Student: The target is proteasome activator 28 from Dictyostelium discoideum: MSKNNSTVIKMDEQVLKYKEDLYEKTVHHLKVTIPKKIAEYQELAKSYGQNSENEQDGQTSKKRKLDSEDYVLMPIEDLIKTNRVIMETHQKFKKAYIELIETFSVIRGWISLNIPRIEDGNNFGVDVQEDIITQITKLEEVYTSLLDGSESYFASRASLVKKILKHKDIEAYRYSLAQVDEKEFTRFSFSYFDLANNYATTYSLIVKNFAKLETPRPTNASNIY

The starting design is a 77-residue minibinder: MSEKAQRAFDVAEKISKGEGDEDDLYAELKEEMKKLNLSDLKQFLQAVPDLAIEDVKNGNHYAIGLTANIPVILDEI

The two are predicted to dock like this:
Amino acid sequence: MSKNNSTVIKMDEQVLKYKEDLYEKTVHHLKVTIPKKIAEYQELAKSYGQNSENEQDGQTSKKRKLDSEDYVLMPIEDLIKTNRVIMETHQKFKKAYIELIETFSVIRGWISLNIPRIEDGNNFGVDVQEDIITQITKLEEVYTSLLDGSESYFASRASLVKKILKHKDIEAYRYSLAQVDEKEFTRFSFSYFDLANNYATTYSLIVKNFAKLETPRPTNASNIY
Amino acid sequence: MSEKAQRAFDVAEKISKGEGDEDDLYAELKEEMKKLNLSDLKQFLQAVPDLAIEDVKNGNHYAIGLTANIPVILDEI
């Protein structure tokens, strides 16, 4: 009799435990984490343009936003310094993007481990699972691309500061520096809306299909919506 | 909205509706966004939120990631 009858591969209990942990985290994110983030970023999107310079330190400054004329009149030693408001805001967005990626990665991991055995037929619920995994993966990839976004800004600003130091009498370079910073503030204003929007759209997709994500077979589509 | 901002918006609208090849449309969006000065960019960014909000109301998921790709494009141009 052959000696090779002992090989059996079964789902390990540690993997089942990991799946259960992901499910519990997924439910917590859907009930608590994501709704809280949506509300937070909606409020920041509304308030950002009204007083963006105060956002950084928590201390109220009644200072107006610096305009192009301020950049032209500013002493050069202040002009060449890193814009601390923009730098600190980039750090806030980097943290926000990491939190978004981590939150949806948990949910995607749970859905992935919840895909049932491959069978012929009754695959509508599995198609829903795979479609939502694809959408979450797409979201994670885009925000991963944003993690290094501050590098472009700092490189552009540094290049302009070098020109200002070389050609101190050319006011056009100071106006250009003001435009670089204004472009970045404009981007931040949009990015608060962006965070709220993508949390909300992805949340809606997951919640509307949660029954199928949890029980892809033999769940009837009418029970989902 | 300026003519240049409108062209960028029209491409973004096609992406939000799932009309055409996504990779081609994002490449086209990038080229249209390169043409925008700061004033045109502000107009474009002010208009884009209405697309995203409408897609959520209609249950349309083609726009997932659209608003995040706009800052990505800004980093590239």

How does it sit?

Tutor: Every structure and outcome here is computed, not measured. The binder's third and fourth helices lie against target helices. Its Leu45, Val48, Thr67, Ile70 and Pro71 gather around target Phe190, and Thr67 also hydrogen-bonds to target Asp194, Asn197 and Asn198. Binder Glu22, Lys42 and Asp75 form salt bridges with target Lys138, Glu182 and Arg187, respectively. Throughout, residues numbered above 77 are the target's and the rest are the binder's. Each design is compared with its parent, the best so far.

Student: What comes of L45F with H61Y? Leu45 touches Phe190, while His61, in the loop between those binder helices, touches Gln135 and Leu205.

Tutor: A large predicted loss. The binder has no reliable placement, so contacts cannot explain the result or single out either replacement.

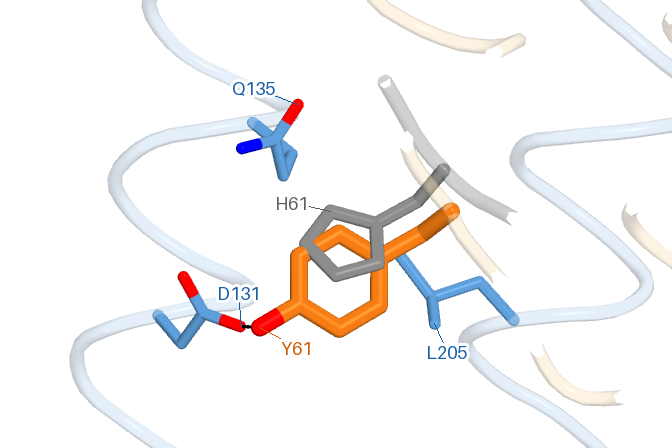
H61Y with target Asp131, Gln135 and Leu205, showing the old side chain in gray, the new in orange and target residues in blue. These views use one predicted model apiece and draw its polar contacts as dashes; the text goes by what most predictions agree on, which may be fewer bonds.

Student: And G59E with I70W? Loop residue Gly59 grazes Lys208, and Ile70, in the fourth helix, rests on Phe190.

Tutor: The pair is predicted to be very damaging, and the docking becomes uncertain. Tryptophan may be too bulky beside Phe190, though the glutamate could also be responsible.

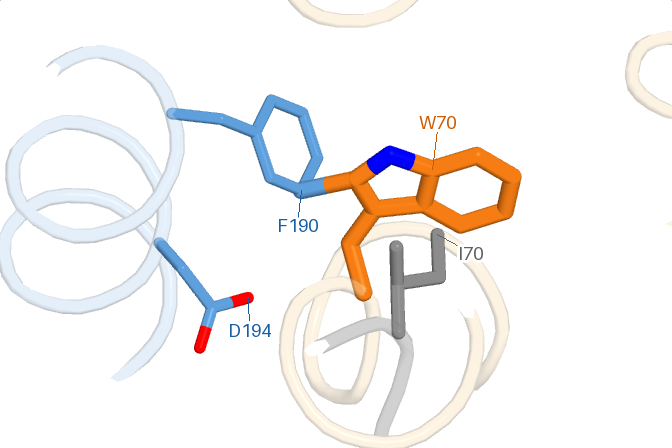
I70W with target Phe190 and Asp194.

Student: In the third helix, Val48 contacts Phe190 and Val56 only brushes Asn197 and Thr201. What about V48L with V56E?

Tutor: They are predicted to be tolerated, with no real change, so the parent stays. Leu48 still meets Phe190, and Glu56 gains a hydrogen bond to Ser204 and a salt bridge to Lys208. Losses elsewhere, including Glu22's salt bridge, may offset these.

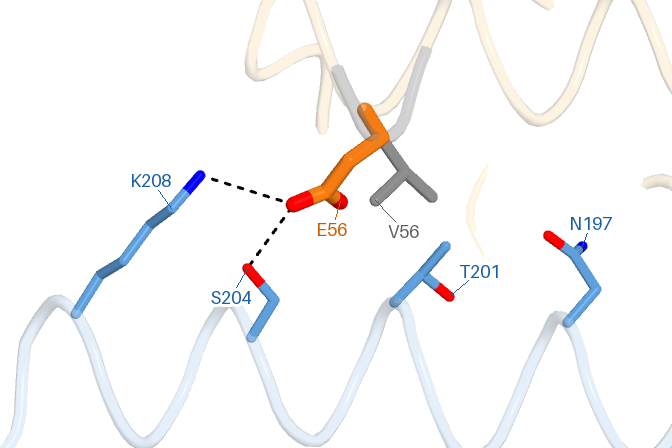
V56E with target Asn197, Thr201, Ser204 and Lys208.

Student: Asp75, in the fourth helix, pairs with Arg187 and has a backbone hydrogen bond with Ser152. What does D75N do?

Tutor: It is predicted to diminish binding. Asn75 keeps the Ser152 bond and hydrogen-bonds to Arg187, but a neutral amide cannot form a salt bridge. That probably matters in this parent, as may the loss of Glu22's bridge and some loop packing.

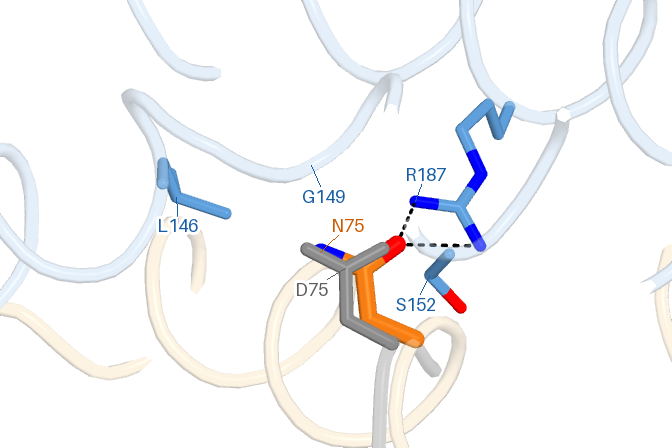
D75N with target Ser152 and Arg187.

Student: How about I64T with V72M? Ile64 in the loop touches Leu139, and Val72 in the fourth helix touches Ser145 and Leu146.

Tutor: That design is far inferior by the score. Thr64 makes a backbone hydrogen bond to Asn198 while Gly65 loses its own, and Met72 keeps only Ser145. Poorer hydrophobic packing against the target leucines is a plausible cause, but the replacements cannot be separated.

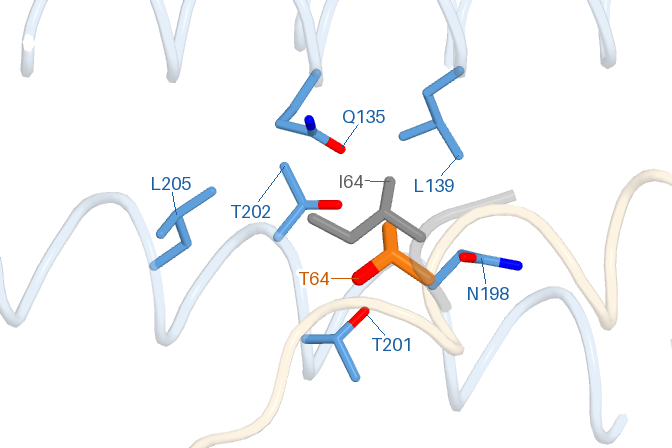
I64T with target Leu139 and Asn198.

Student: Suppose H61D accompanies D75N, changing both the histidine on Gln135 and Leu205 and the aspartate on Ser152 and Arg187?

Tutor: The predicted loss is large. Asp61 touches Leu205, hydrogen-bonds to Ser204 and pairs with Lys208, while Asn75 hydrogen-bonds to Arg187. These apparently cannot make up for the lost Arg187 and Lys138 salt bridges and the loop's lost contacts with Leu139 and Asn198.

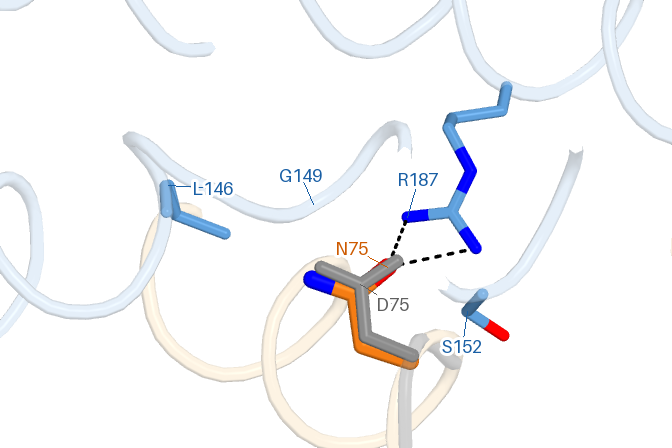
D75N with target Leu146, Gly149, Ser152 and Arg187.

Student: What about L45F with P49Q? In the third helix, Leu45 lies against Phe190 and Pro49 against Phe193.

Tutor: A slight predicted gain, and this becomes the parent. Phe45 reaches Thr186 as well as Phe190, and Gln49 spans Phe190 and Phe193. Broader coverage of this aromatic patch may help, as may removing a proline from a helix, but neither replacement can take sole credit.

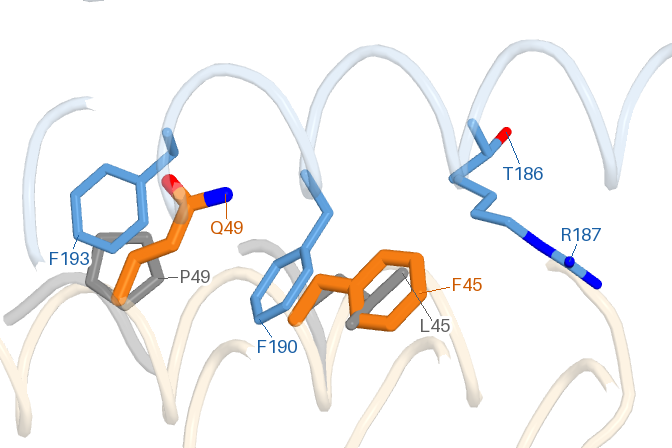
L45F and P49Q with target Thr186, Phe190 and Phe193.

Student: Phe45 now covers Thr186 and Phe190, and His61 touches just Leu205. How does F45L with H61K fare?

Tutor: It is predicted to be very harmful, leaving no trustworthy binding arrangement. Leucine gives up aromatic surface, and lysine might be repelled by target Lys208, but both ideas are conjecture.

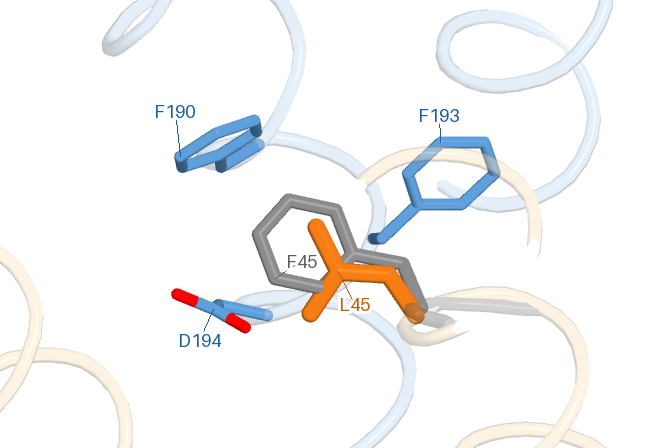
F45L, with the old binder laid onto the new pose, and target Phe190, Phe193 and Asp194.

Student: And V56L with H61Y? Val56 scarcely reaches Asn197 and Thr201, and His61 leans on Leu205.

Tutor: Together they are predicted to boost binding, and both are carried forward. Leu56 meets Ala200, while Tyr61 lies against Thr201 and Ser204 and hydrogen-bonds to the latter. The larger side chains seem to fill this end of the interface. The new parent contains both L45F and H61Y, the pair that fared badly at first, so their effect appears to depend on their neighbours.

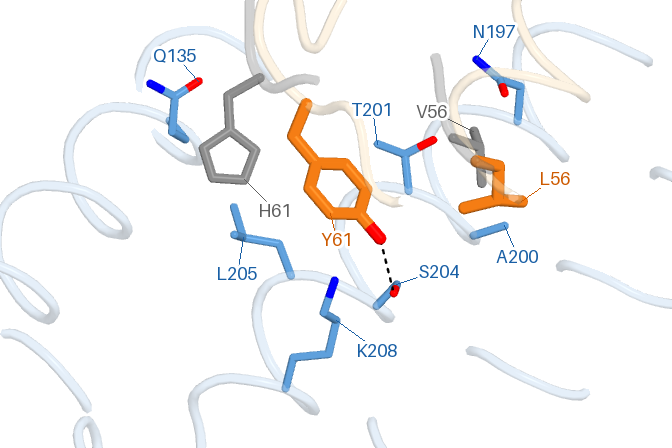
H61Y and V56L with target Ala200, Thr201, Ser204 and Leu205.

Student: What of G65T with T67L? Gly65 has a backbone hydrogen bond to Asn198. Thr67, in the fourth helix, touches Phe190 and bonds to Asp194, Asn197 and Asn198.

Tutor: A large predicted loss, with the binder's position unresolved. Leucine lacks the hydroxyl suited to that polar cluster, and the loop may need glycine's small size or flexibility.

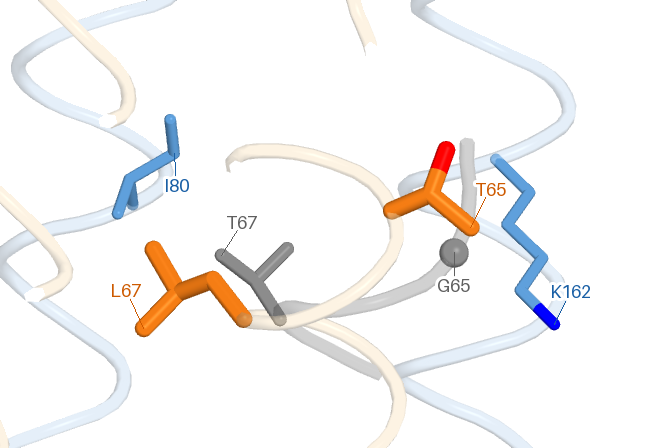
T67L and G65T, with the old binder laid onto the new pose, and target Ile80 and Lys162.

Student: Tyr61 contacts Thr201 and Ser204, and Asp75 contacts Gly149, Ser152 and Arg187. What happens with Y61F plus D75N?

Tutor: The pair is predicted to be harmless, about level with the parent, which stays. Phe61 loses the hydrogen bond but touches Thr201, Ser204, Leu205 and Lys208. Asn75 keeps Gly149 and hydrogen-bonds to Arg187. Wider ring packing may offset the missing charge, or the charge may matter less in this parent.

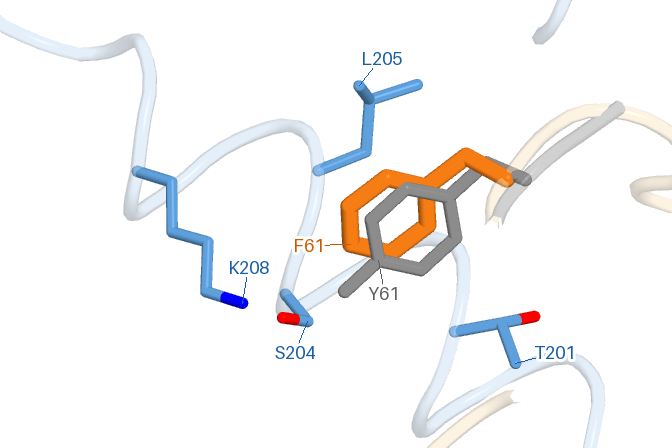
Y61F with target Thr201, Ser204, Leu205 and Lys208.

Student: How about Q49D with I64V? Gln49 covers Phe190 and Phe193, and Ile64 now sits against Gln135 and Thr201.

Tutor: They are predicted to diminish binding sharply, and no dependable complex emerges. A short, charged aspartate probably suits the aromatic patch poorly, and valine shortens the loop's reach; either could be the cause.

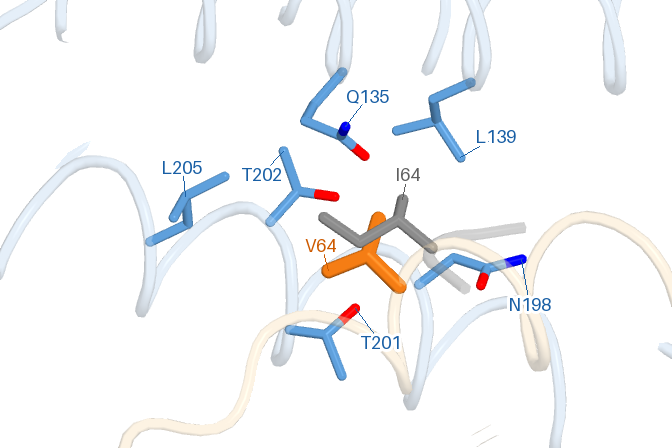
I64V with target Gln135, Leu139 and Thr201.

Student: What does F45Y alone do, where Phe45 meets Thr186 and Phe190?

Tutor: It is predicted to be very damaging. Tyr45 keeps Phe190 but loses Thr186, as does Lys42, while Leu38 and Leu41 lose Lys183. The added hydroxyl may be hard to accommodate, nudging this stretch of the third helix off the target.

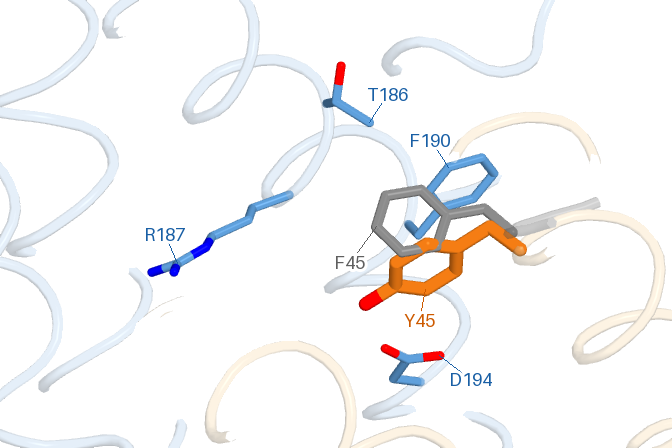
F45Y with target Thr186, Arg187 and Phe190.

Student: And T67I, at the threonine that touches Phe190 and bonds to Asp194, Asn197 and Asn198?

Tutor: The design is far inferior by the score and cannot be placed with confidence. Isoleucine is branched like threonine but larger and without a hydroxyl, which suggests that this site needs a small hydrogen-bonding side chain.

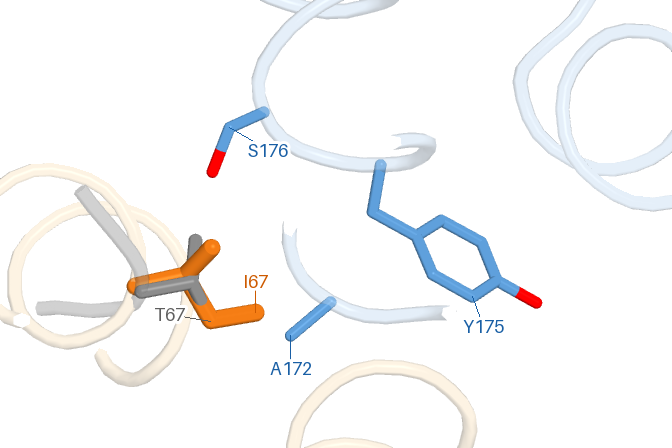
T67I, with the old binder laid onto the new pose, and target Ala172, Tyr175 and Ser176.

Student: What about F45W with T67L, changing the ring on Thr186 and Phe190 along with the threonine at that polar cluster?

Tutor: The predicted loss is large, and the docking is unreliable. Losing the hydroxyl at position 67 could be enough, so tryptophan's own effect is unknown.

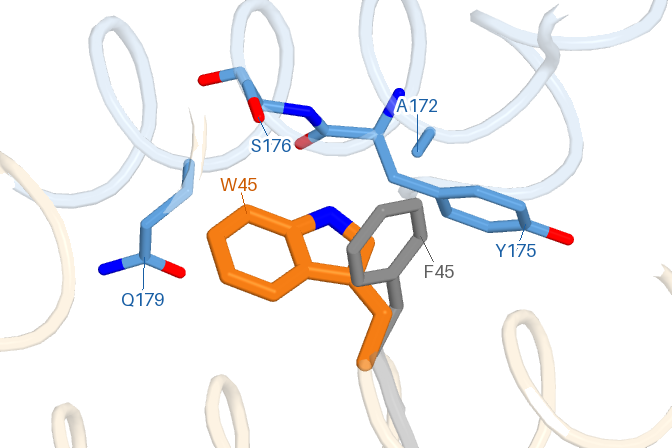
F45W, with the old binder laid onto the new pose, and target Tyr175, Ser176 and Gln179.

Student: Pro71, in the fourth helix, touches Phe190. How does P71L fare?

Tutor: It is predicted to be slightly advantageous and is kept. Leu71 reaches Leu146, Arg187, Phe190, Ser191 and Asp194, although Thr67 loses its bond to Asn197. Leucine probably fills space that proline leaves open, and it generally suits a helix better.

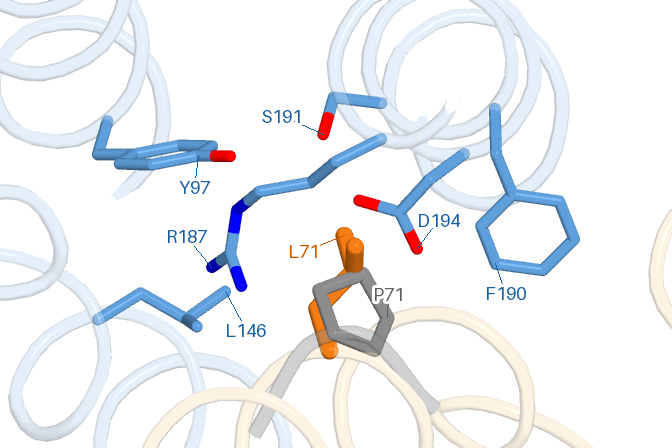
P71L with target Leu146, Arg187, Phe190, Ser191 and Asp194.

Student: Which design is best overall?

Tutor: The one carrying L45F, P49Q, V56L, H61Y and P71L. It is far superior to the start by the score, with a confidently predicted interface: MSEKAQRAFDVAEKISKGEGDEDDLYAELKEEMKKLNLSDLKQFFQAVQDLAIEDLKNGNYYAIGLTANILVILDEI

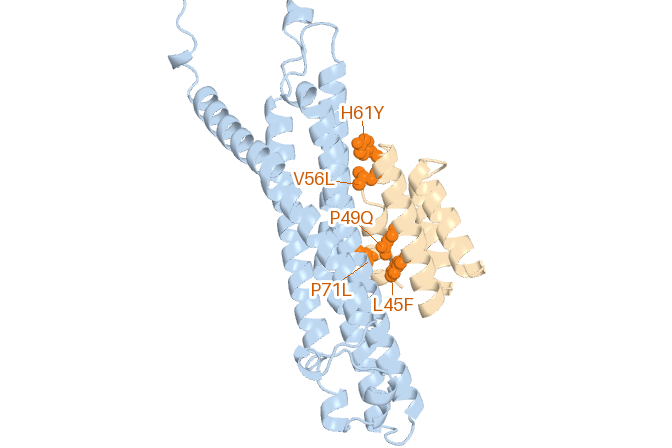
The whole final complex, with the target pale blue, the binder pale orange and the side chains that differ from the start as orange spheres.

Student: So what does this target want from a binder?

Tutor: The predictions favor broad packing around target Phe190 and Phe193, supplied by binder Phe45, Val48, Gln49, Ile70 and Leu71. Beside that patch, they favor a small polar threonine at 67 for target Asp194 and Asn198, with Gly65's backbone bond retained. Toward target Ala200 through Leu205, they favor leucine at 56 together with an aromatic ring at 61, whose hydroxyl seems dispensable. Aspartate at 75 is the safer partner for target Arg187, although asparagine is tolerated alongside Phe61.

They argue most directly against tyrosine at 45 and a larger hydrophobic residue at 67. Charged residues at 49 or 61, smaller ones at 64 and tryptophan at 70 also look best avoided, though that evidence comes only from paired replacements.